Researcher: A tyrosine sits beside a histidine on an early loop of this target, a Neisseria phage associated protein. What binder do we start with?

The target sequence, possibly a single domain: MKFPTHLLRPHYAVLLGLPDNASLTIPLHPFKWHEDYDEEETEIRLDSIRLPSLQPEDLIGRTFRFPLNDAAATRTTPYIDGSIYLDNVHHPIDIESLTFQANADGSVSVTIKGVYRFECEGLEDYVDTPFTLTTTVGFTEPDEG

The starting binder: SKMTKEEKMREEAKEYLKEKGFSDKEAEEILELVEKNMPDVFRYFGKKKDAEKLLNLINYFIRIYKIAKKQ

Predicted starting complex, target first:
């Protein structure tokens, strides 16, 4: 059966780390996916992202593509280690692409395309499901100290 | 009642902005810009107890704020 993926709504994303080993942390709006359970507060985490830069001006207007499995990874396009935490288990997420775009107000959005791999760890009888998400992305700038 | 972790994190960010030389009004404008773009971000970082990453995120919004003010 299909997971109600319309409930998996990002609040925002934060891009952290280094260009050779970046991560996106994506908190989700609280949601209830099972009648008998309380609202879930969770996040999507994408790790091991390789980008040419973590500066927004170097990412805006570009689409970066990634292998959907570890066997297709190369040194310059490593496999993204993605997950969503549900029902006390990290369920894998495979990432196809990240697209960065500037918004009119100067903020930046990221569009994430990939596949929720619900079958891997067995989230009930839910099947793997392709997805596209768009959210604002924050960047970190340490003090130049 | 007493301040929540979210409220404490937001206050820490405001003090950081004032230490950077922003007025009370400017600091509040920057925090509102953060909250507009990242709802509940102070609750998220309050739960994670990660003030350093939050302050580095604030530095990014300082840059956006300065660009917006020039226009």
């Amino acid at each position: 059966m299909k997971f109600p993926t319309h409930l998996l709504r990002p609040h925002y994303a934060v891009l952290l780390g280094l260009p050779d080993n970046a991560s996106l942390t994506i908190p989700l709006h609280p949601f209830k996916w099972h009648e008998d359970y309380d609202e879930e507060e969770t996040e999507i985490r994408l790790d091991s992202i390789r980008l040419p830069s973590l500066q927004p001006e170097d990412l805006i207007g570009r689409t970066f593509r990634f292998p959907l499995n570890d066997a297709a990874a190369t040194r310059t396009t490593p496999y993204i280690d993605g997950s969503i935490y549900l029902d006390n288990v990290h369920h894998p997420i495979d990432i196809e692409s990240l697209t960065f775009q500037a918004n009119a107000d100067g903020s930046v959005s990221v569009t994430i395309k990939g596949v929720y791999r619900f079958e891997c760890e067995g989230l009930e009888d839910y099947v793997d499901t392709p997805f596209t998400l768009t959210t604002t992305v924050g960047f970190t700038e340490p003090d130049e100290g | 009642s007493k301040m929540t972790k979210e409220e404490k994190m937001r206050e820490e960010a405001k003090e950081y902005l004032k230490e950077k030389g922003f007025s009370d009004k400017e600091a509040e404008e920057i925090l509102e810009l953060v909250e507009k773009n990242m709802p509940d971000v102070f609750r998220y970082f309050g739960k994670k107890k990660d003030a350093e990453k939050l302050l580095n995120l604030i530095n990014y919004f300082i840059r956006i704020y300065k660009i917006a003010k020039k226009q």

Modeller: A helical minibinder of 71 residues. Every structure and outcome here is a computed prediction, untested by experiment.

Researcher: What does K53->T do in the binder's helix 4?

Modeller: The starting design has no reliable pose, so K53 has no known partner. Computed binding rises sharply, making this the incumbent. T53 rests against target L16, which probably suits a short, uncharged neighbour better than lysine.

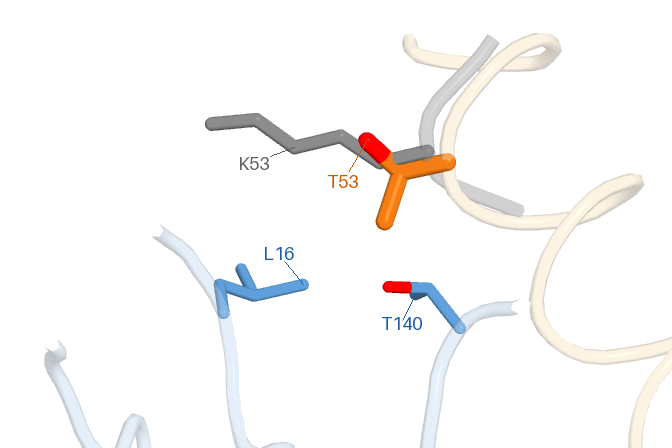
K53->T near target L16 and T140, with the old side chain gray, the new one orange and target residues blue. In every panel, a dashed line is a polar contact in that particular model; the text goes by what most predictions agree on, which may be fewer bonds.

Researcher: And F45->Y in helix 3, where phenylalanine grazes target Y12 and V14?

Modeller: It is superior by the score and is kept. Tyrosine makes the same faint contacts, so they leave the gain unexplained.

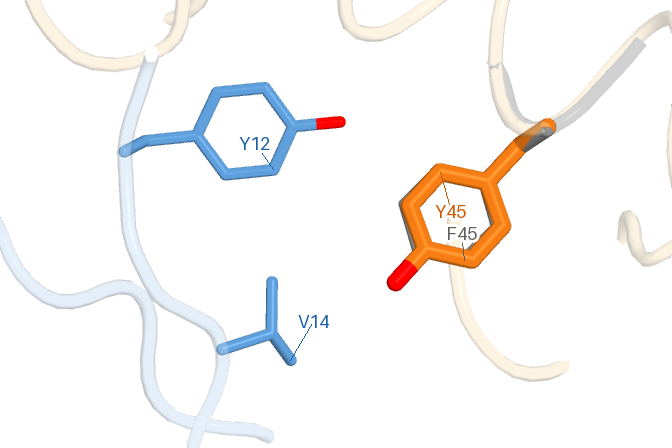
F45->Y beside target Y12 and V14.

Researcher: R63 in helix 4 forms salt bridges with target E57 and E141. What about R63->K?

Modeller: Computed binding holds level, and the incumbent stays. Lysine pairs with and lies against target E141, while binder Y60 loses touch with that glutamate. One bridge seems sufficient.

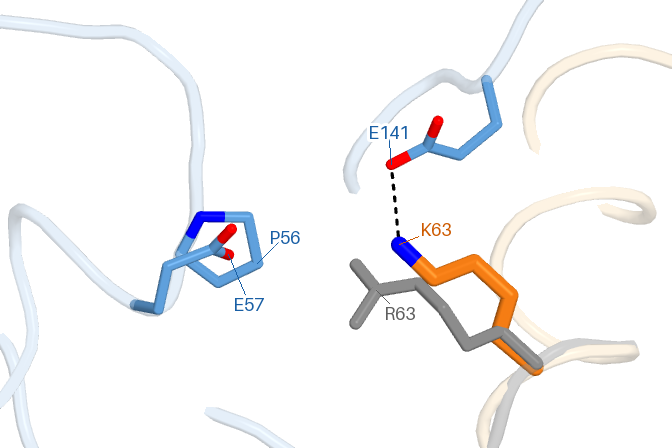
R63->K with target P56, E57 and E141.

Researcher: Take N37->H + N56->Q + R63->K. N37 in helix 2 hydrogen-bonds to target S107 and the T136 backbone. N56 in helix 4 meets target T140 and E141, bonding backbone to backbone with the latter. R63 has both bridges.

Modeller: Computed binding goes up, and all three carry forward. H37 bonds to target D105 and leans on S107 and T136. The longer Q56 keeps the old contacts and reaches target P142. K63 behaves as before, and since it was neutral alone, the gain probably comes from one or both of the others.

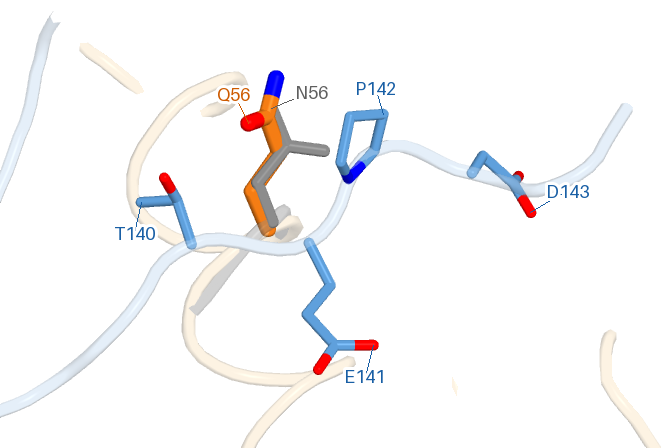
N56->Q alongside target T140, E141, P142 and D143.

Researcher: L54 in helix 4 makes no lasting target contact. Does L54->V matter?

Modeller: The design is inferior by the score and is dropped. Valine also stays clear of the target, but the pose shifts. Perhaps this shorter, branched residue supports the binder's helices less well.

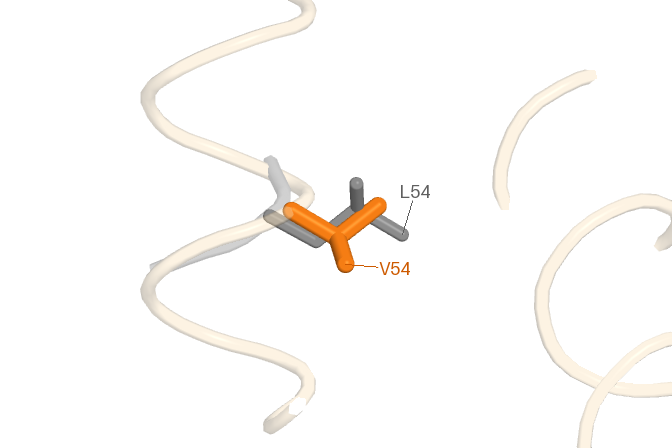
L54->V, with the old binder laid onto the new pose and no target residue close enough to draw.

Researcher: What of H37->E, at the histidine touching target D105, S107 and T136?

Modeller: Computed binding falls steeply, so histidine stays. Glutamate puts a negative charge near target D105, likely repelling it, and binder I64 comes away from target G106.

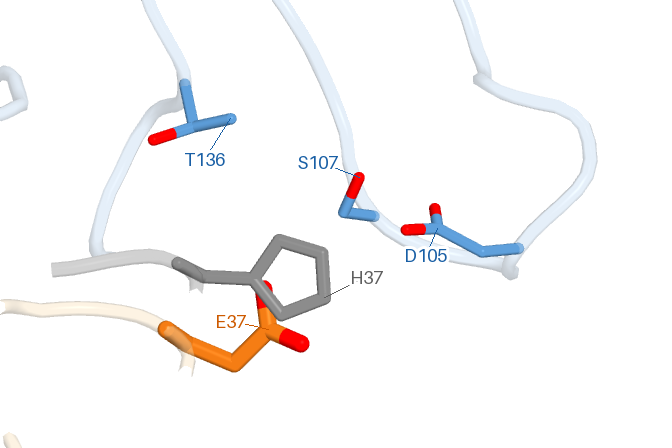
H37->E with target D105, S107 and T136.

Researcher: V41 in helix 3 sits against target Y12. How does V41->T fare?

Modeller: Far worse by the score, so valine remains. Threonine still meets the tyrosine, but binder H37 and I64 lose target D105 and G106, respectively. The shapes are similar, which suggests a hydroxyl is unwelcome in place of a methyl here.

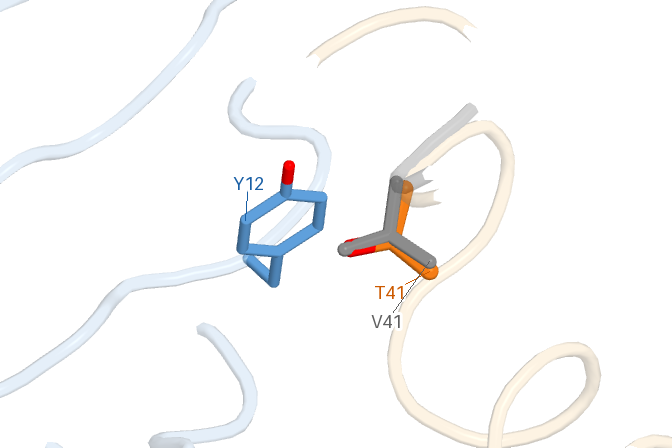
V41->T against target Y12.

Researcher: Consider E19->K + M38->L + I64->L. E19 in helix 1 has no regular partner, loop residue M38 covers target Y12 and G138, and I64 in helix 4 meets target G106.

Modeller: Computed binding is essentially unchanged, and none is adopted. K19 stays free, L38 keeps methionine's contacts, and L64 only brushes target G106. Binder H37 loses its bond to target D105, so that bond looks dispensable here.

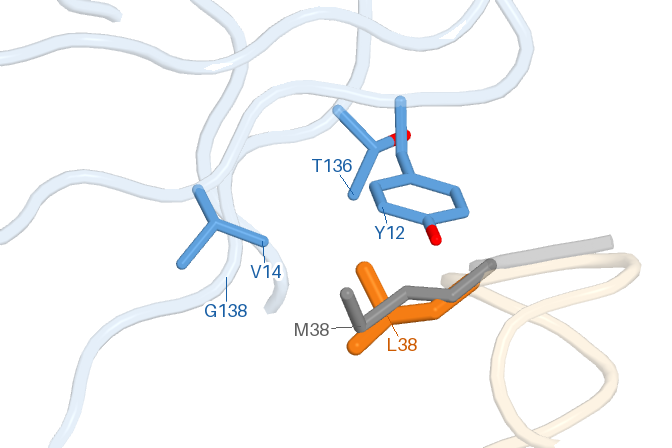
M38->L among target Y12, V14, T136 and G138.

Researcher: And K36->N + P39->R + Y45->W? The old residues touch lightly: K36 in helix 2 on target D105, loop residue P39 on target H11 and Y12, and Y45 on target Y12 and V14.

Modeller: Computed binding drops heavily, and the incumbent stands. No reliable pose remains. Losing proline might loosen the loop, or tryptophan might crowd the interface, but the causes cannot be separated.

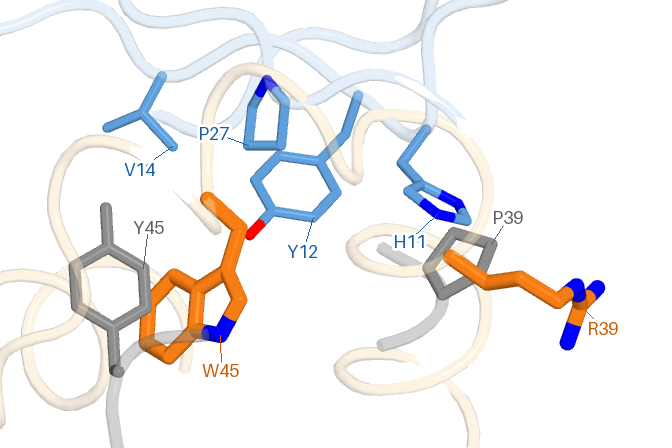
Y45->W + P39->R laid onto the earlier pose, near target H11, Y12, V14 and P27.

Researcher: How about Y16->E + D40->N + R43->K + Y44->R? Y16 in helix 1 skims target D143, and loop residue D40 meets target H11. In helix 3, R43 pairs with target E41, while Y44 lies on target P27 and bonds to target E43.

Modeller: The set is inferior by the score and is discarded. E16 and K43 lose their partners, N40 only grazes target H11, and R44 keeps target P27 without the hydrogen bond. Binder K47 also loses its bridge to target E41. Some packing appears elsewhere and some disappears, but the lost polar links plausibly dominate.

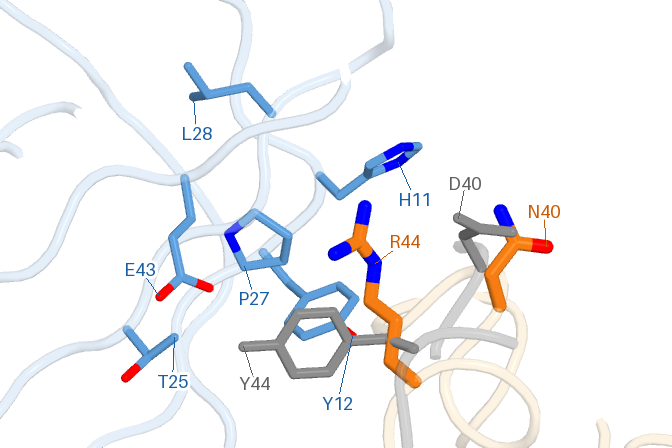
Y44->R + D40->N near target H11, Y12, P27 and E43.

Researcher: What happens with K49->Q + Y65->W + I67->R + A68->L? K49 is in a loop and the rest in helix 4. Only I67 touches the target, faintly, at D105 and G106.

Modeller: Computed binding goes up, giving a new incumbent. Q49 and W65 make no lasting contact, and R67 touches as lightly as isoleucine. L68 now reaches target D105, and binder I64 adds target S107. That extra packing may help, though no single change can claim the gain.

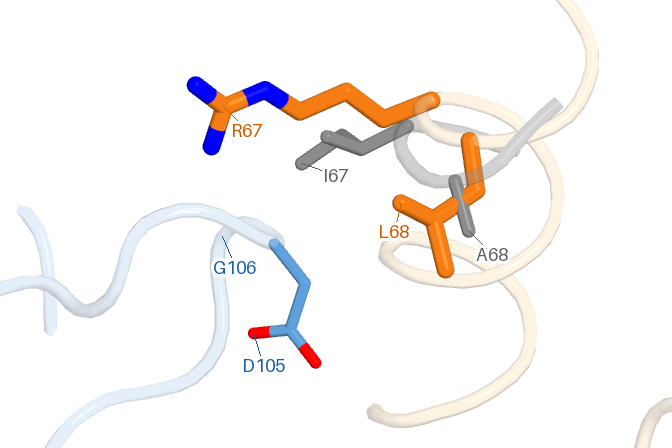
I67->R + A68->L by target D105 and G106.

Researcher: Take D40->N + V41->I + K63->L, whose old residues meet target H11, Y12 and E141, respectively.

Modeller: It is greatly inferior by the score and goes no further. N40 just grazes target P30, while I41 and L63 have no regular partners. Binder Y16 and K20 lose target D143, and Q56 loses its backbone bond. Removing the positive charge or enlarging the valine could each unseat the binder.

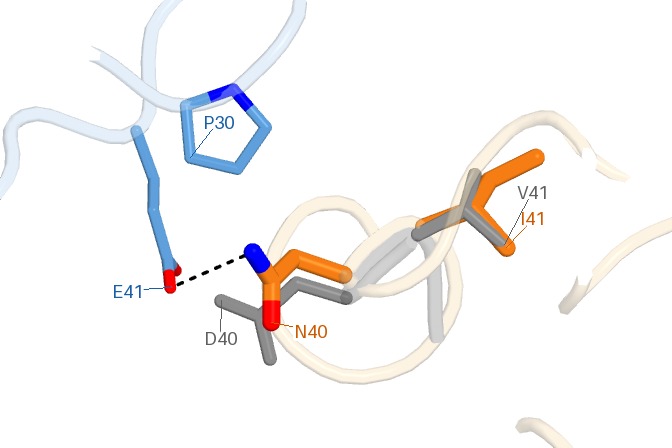
D40->N + V41->I near target P30 and E41, with the old binder laid onto the new pose.

Researcher: Q56 lies along target T140, E141 and P142. What does Q56->M do?

Modeller: The score hardly moves, so glutamine stays. Methionine retains the packing and backbone bond, although binder N59 loses its bond to target D143. The side-chain amide seems unnecessary.

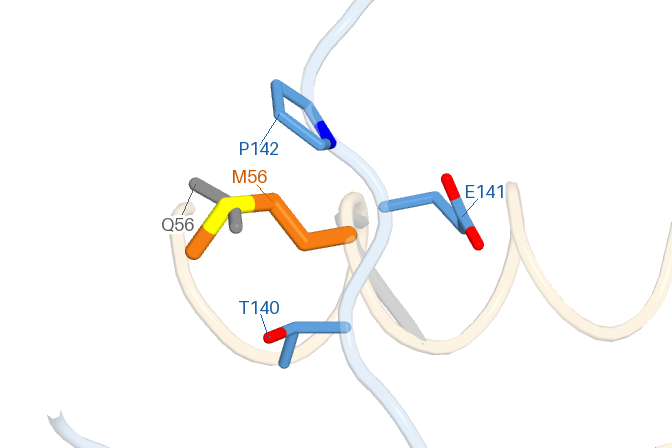
Q56->M along target T140, E141 and P142.

Researcher: And R43->L + Y45->S + L57->A + K63->Y? R43 and K63 pair with target E41 and E141, Y45 brushes target Y12 and V14, and L57 in helix 4 nestles among target V14, G138, F139 and T140.

Modeller: Computed binding plunges, and the design is set aside. It has no dependable pose. Removing two salt bridges and much hydrophobic bulk together probably costs too much.

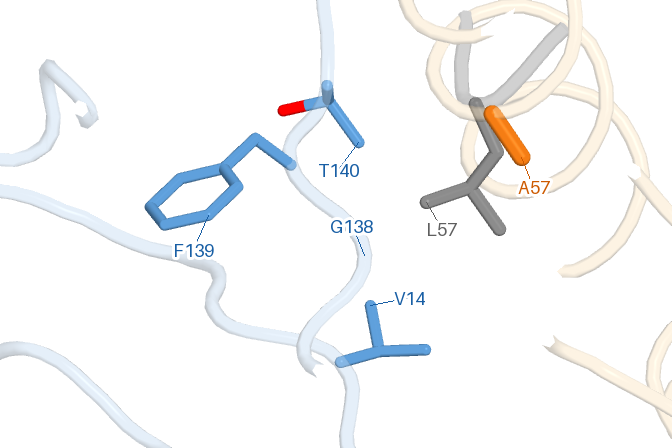
L57->A laid onto the earlier pose, with target V14, G138, F139 and T140.

Researcher: What about R67->K, where arginine skims target D105 and G106?

Modeller: The two are about even by the score, and arginine remains. Lysine makes no lasting contact, suggesting that light touch contributes little.

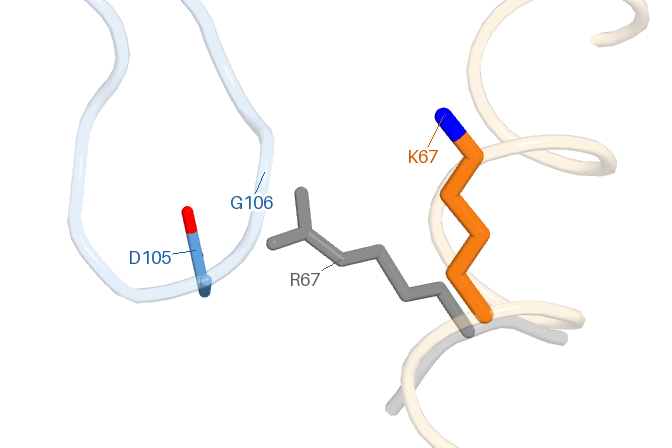
R67->K near target D105 and G106.

Researcher: L68 rests on target D105. How does L68->I compare?

Modeller: Computed binding stays about where it is, as does the incumbent. Isoleucine keeps the contact, so similar bulk apparently serves, even though binder N59 loses its bond to target D143.

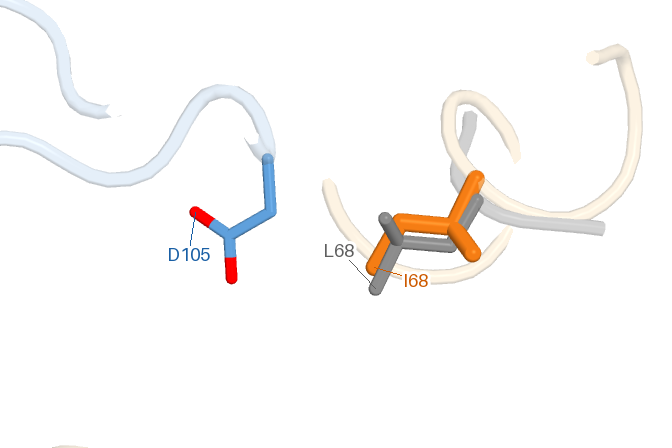
L68->I beside target D105.

Researcher: Y60 in helix 4 covers target G138 and F139. What of Y60->F?

Modeller: There is no real difference by the score, and tyrosine is retained. Phenylalanine packs against target P56 and F139, so the hydroxyl appears optional.

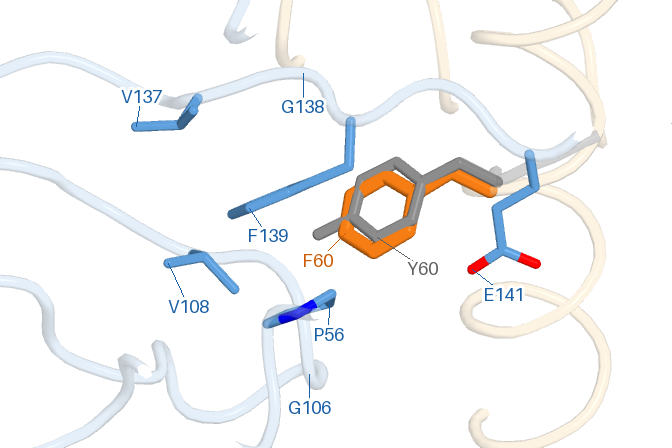
Y60->F near target P56, G138 and F139.

Researcher: Consider L57->I + Y60->F + L68->Q. L57 meets target V14 and G138 through T140, Y60 target G138 and F139, and L68 target D105.

Modeller: Computed binding goes far down, so the incumbent holds. F60 keeps tyrosine's contacts, but I57 and Q68 lose theirs. Binder D40 gains a bond to target H11, while K47 and N59 lose target E41 and D143. With Y60->F neutral alone, suspicion falls on the other two, perhaps especially isoleucine's different branching.

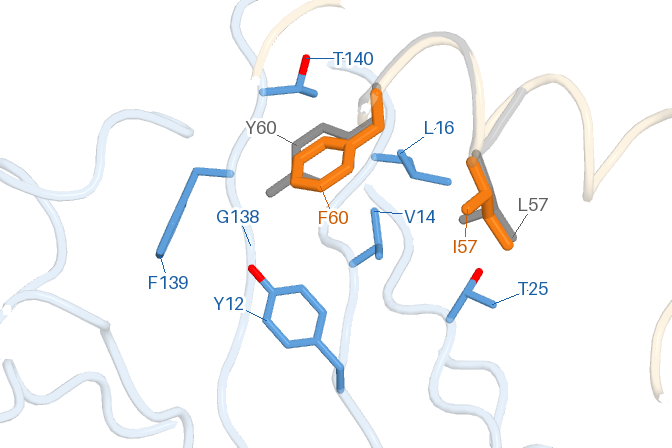
Y60->F + L57->I near target V14, G138, F139 and T140, with the old binder laid onto the new pose.

Researcher: And L57->D + Y60->N + L68->I, replacing those same residues and contacts?

Modeller: It is much inferior by the score and is not kept. No convincing pose forms. L68->I was neutral alone, so the likely trouble is placing small polar residues against the hydrophobic patch around target V14 and F139.

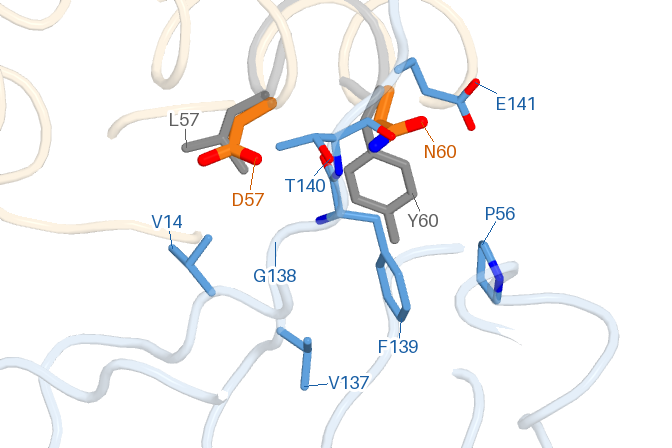
Y60->N + L57->D laid onto the earlier pose, near target V14, P56, G138 and F139.

Researcher: Which design is best overall?

Modeller: The one carrying N37->H + F45->Y + K49->Q + K53->T + N56->Q + R63->K + Y65->W + I67->R + A68->L. Its computed binding far exceeds the start's, and its interface is confidently predicted.

Its sequence: SKMTKEEKMREEAKEYLKEKGFSDKEAEEILELVEKHMPDVFRYYGKKQDAETLLQLINYFIKIWKRLKKQ

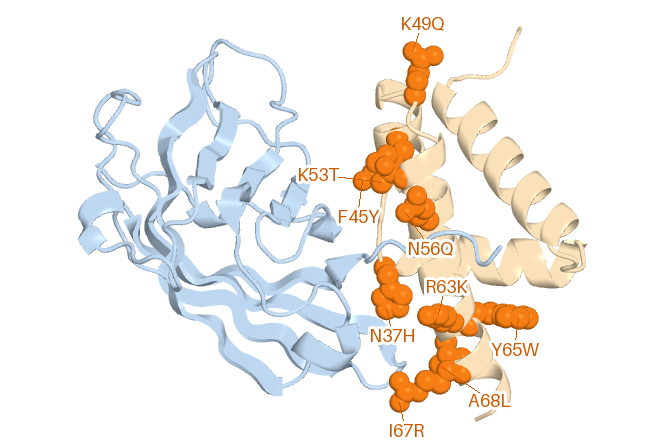
The final complex, with the target pale blue, the binder pale orange and side chains differing from the start as orange spheres.

Researcher: So what does this target want?

Modeller: The predictions favor a largely hydrophobic centre: binder T53 on target L16, V41 on target Y12, L57 among target V14 and G138 through T140, and an aromatic ring at binder position 60 on target F139. Tyrosine beats phenylalanine at binder position 45, and leucine beats valine at 54.

Around that centre, they favor complements to the target's acids: binder lysine or arginine at 63 for target E141, R43 and K47 for target E41, Y44 for target E43, and Y16 and K20 for target D143. Near target D105, binder H37 and leucine or isoleucine at 68 fit, while glutamine or methionine at binder position 56 follows target T140 through P142. Several of these preferences rest only on contacts or grouped changes.

The predictions argue against lysine at binder position 53, a negative charge at 37 and a polar residue at 41. Less certainly, they warn against replacing L57 or stripping the charge from 63.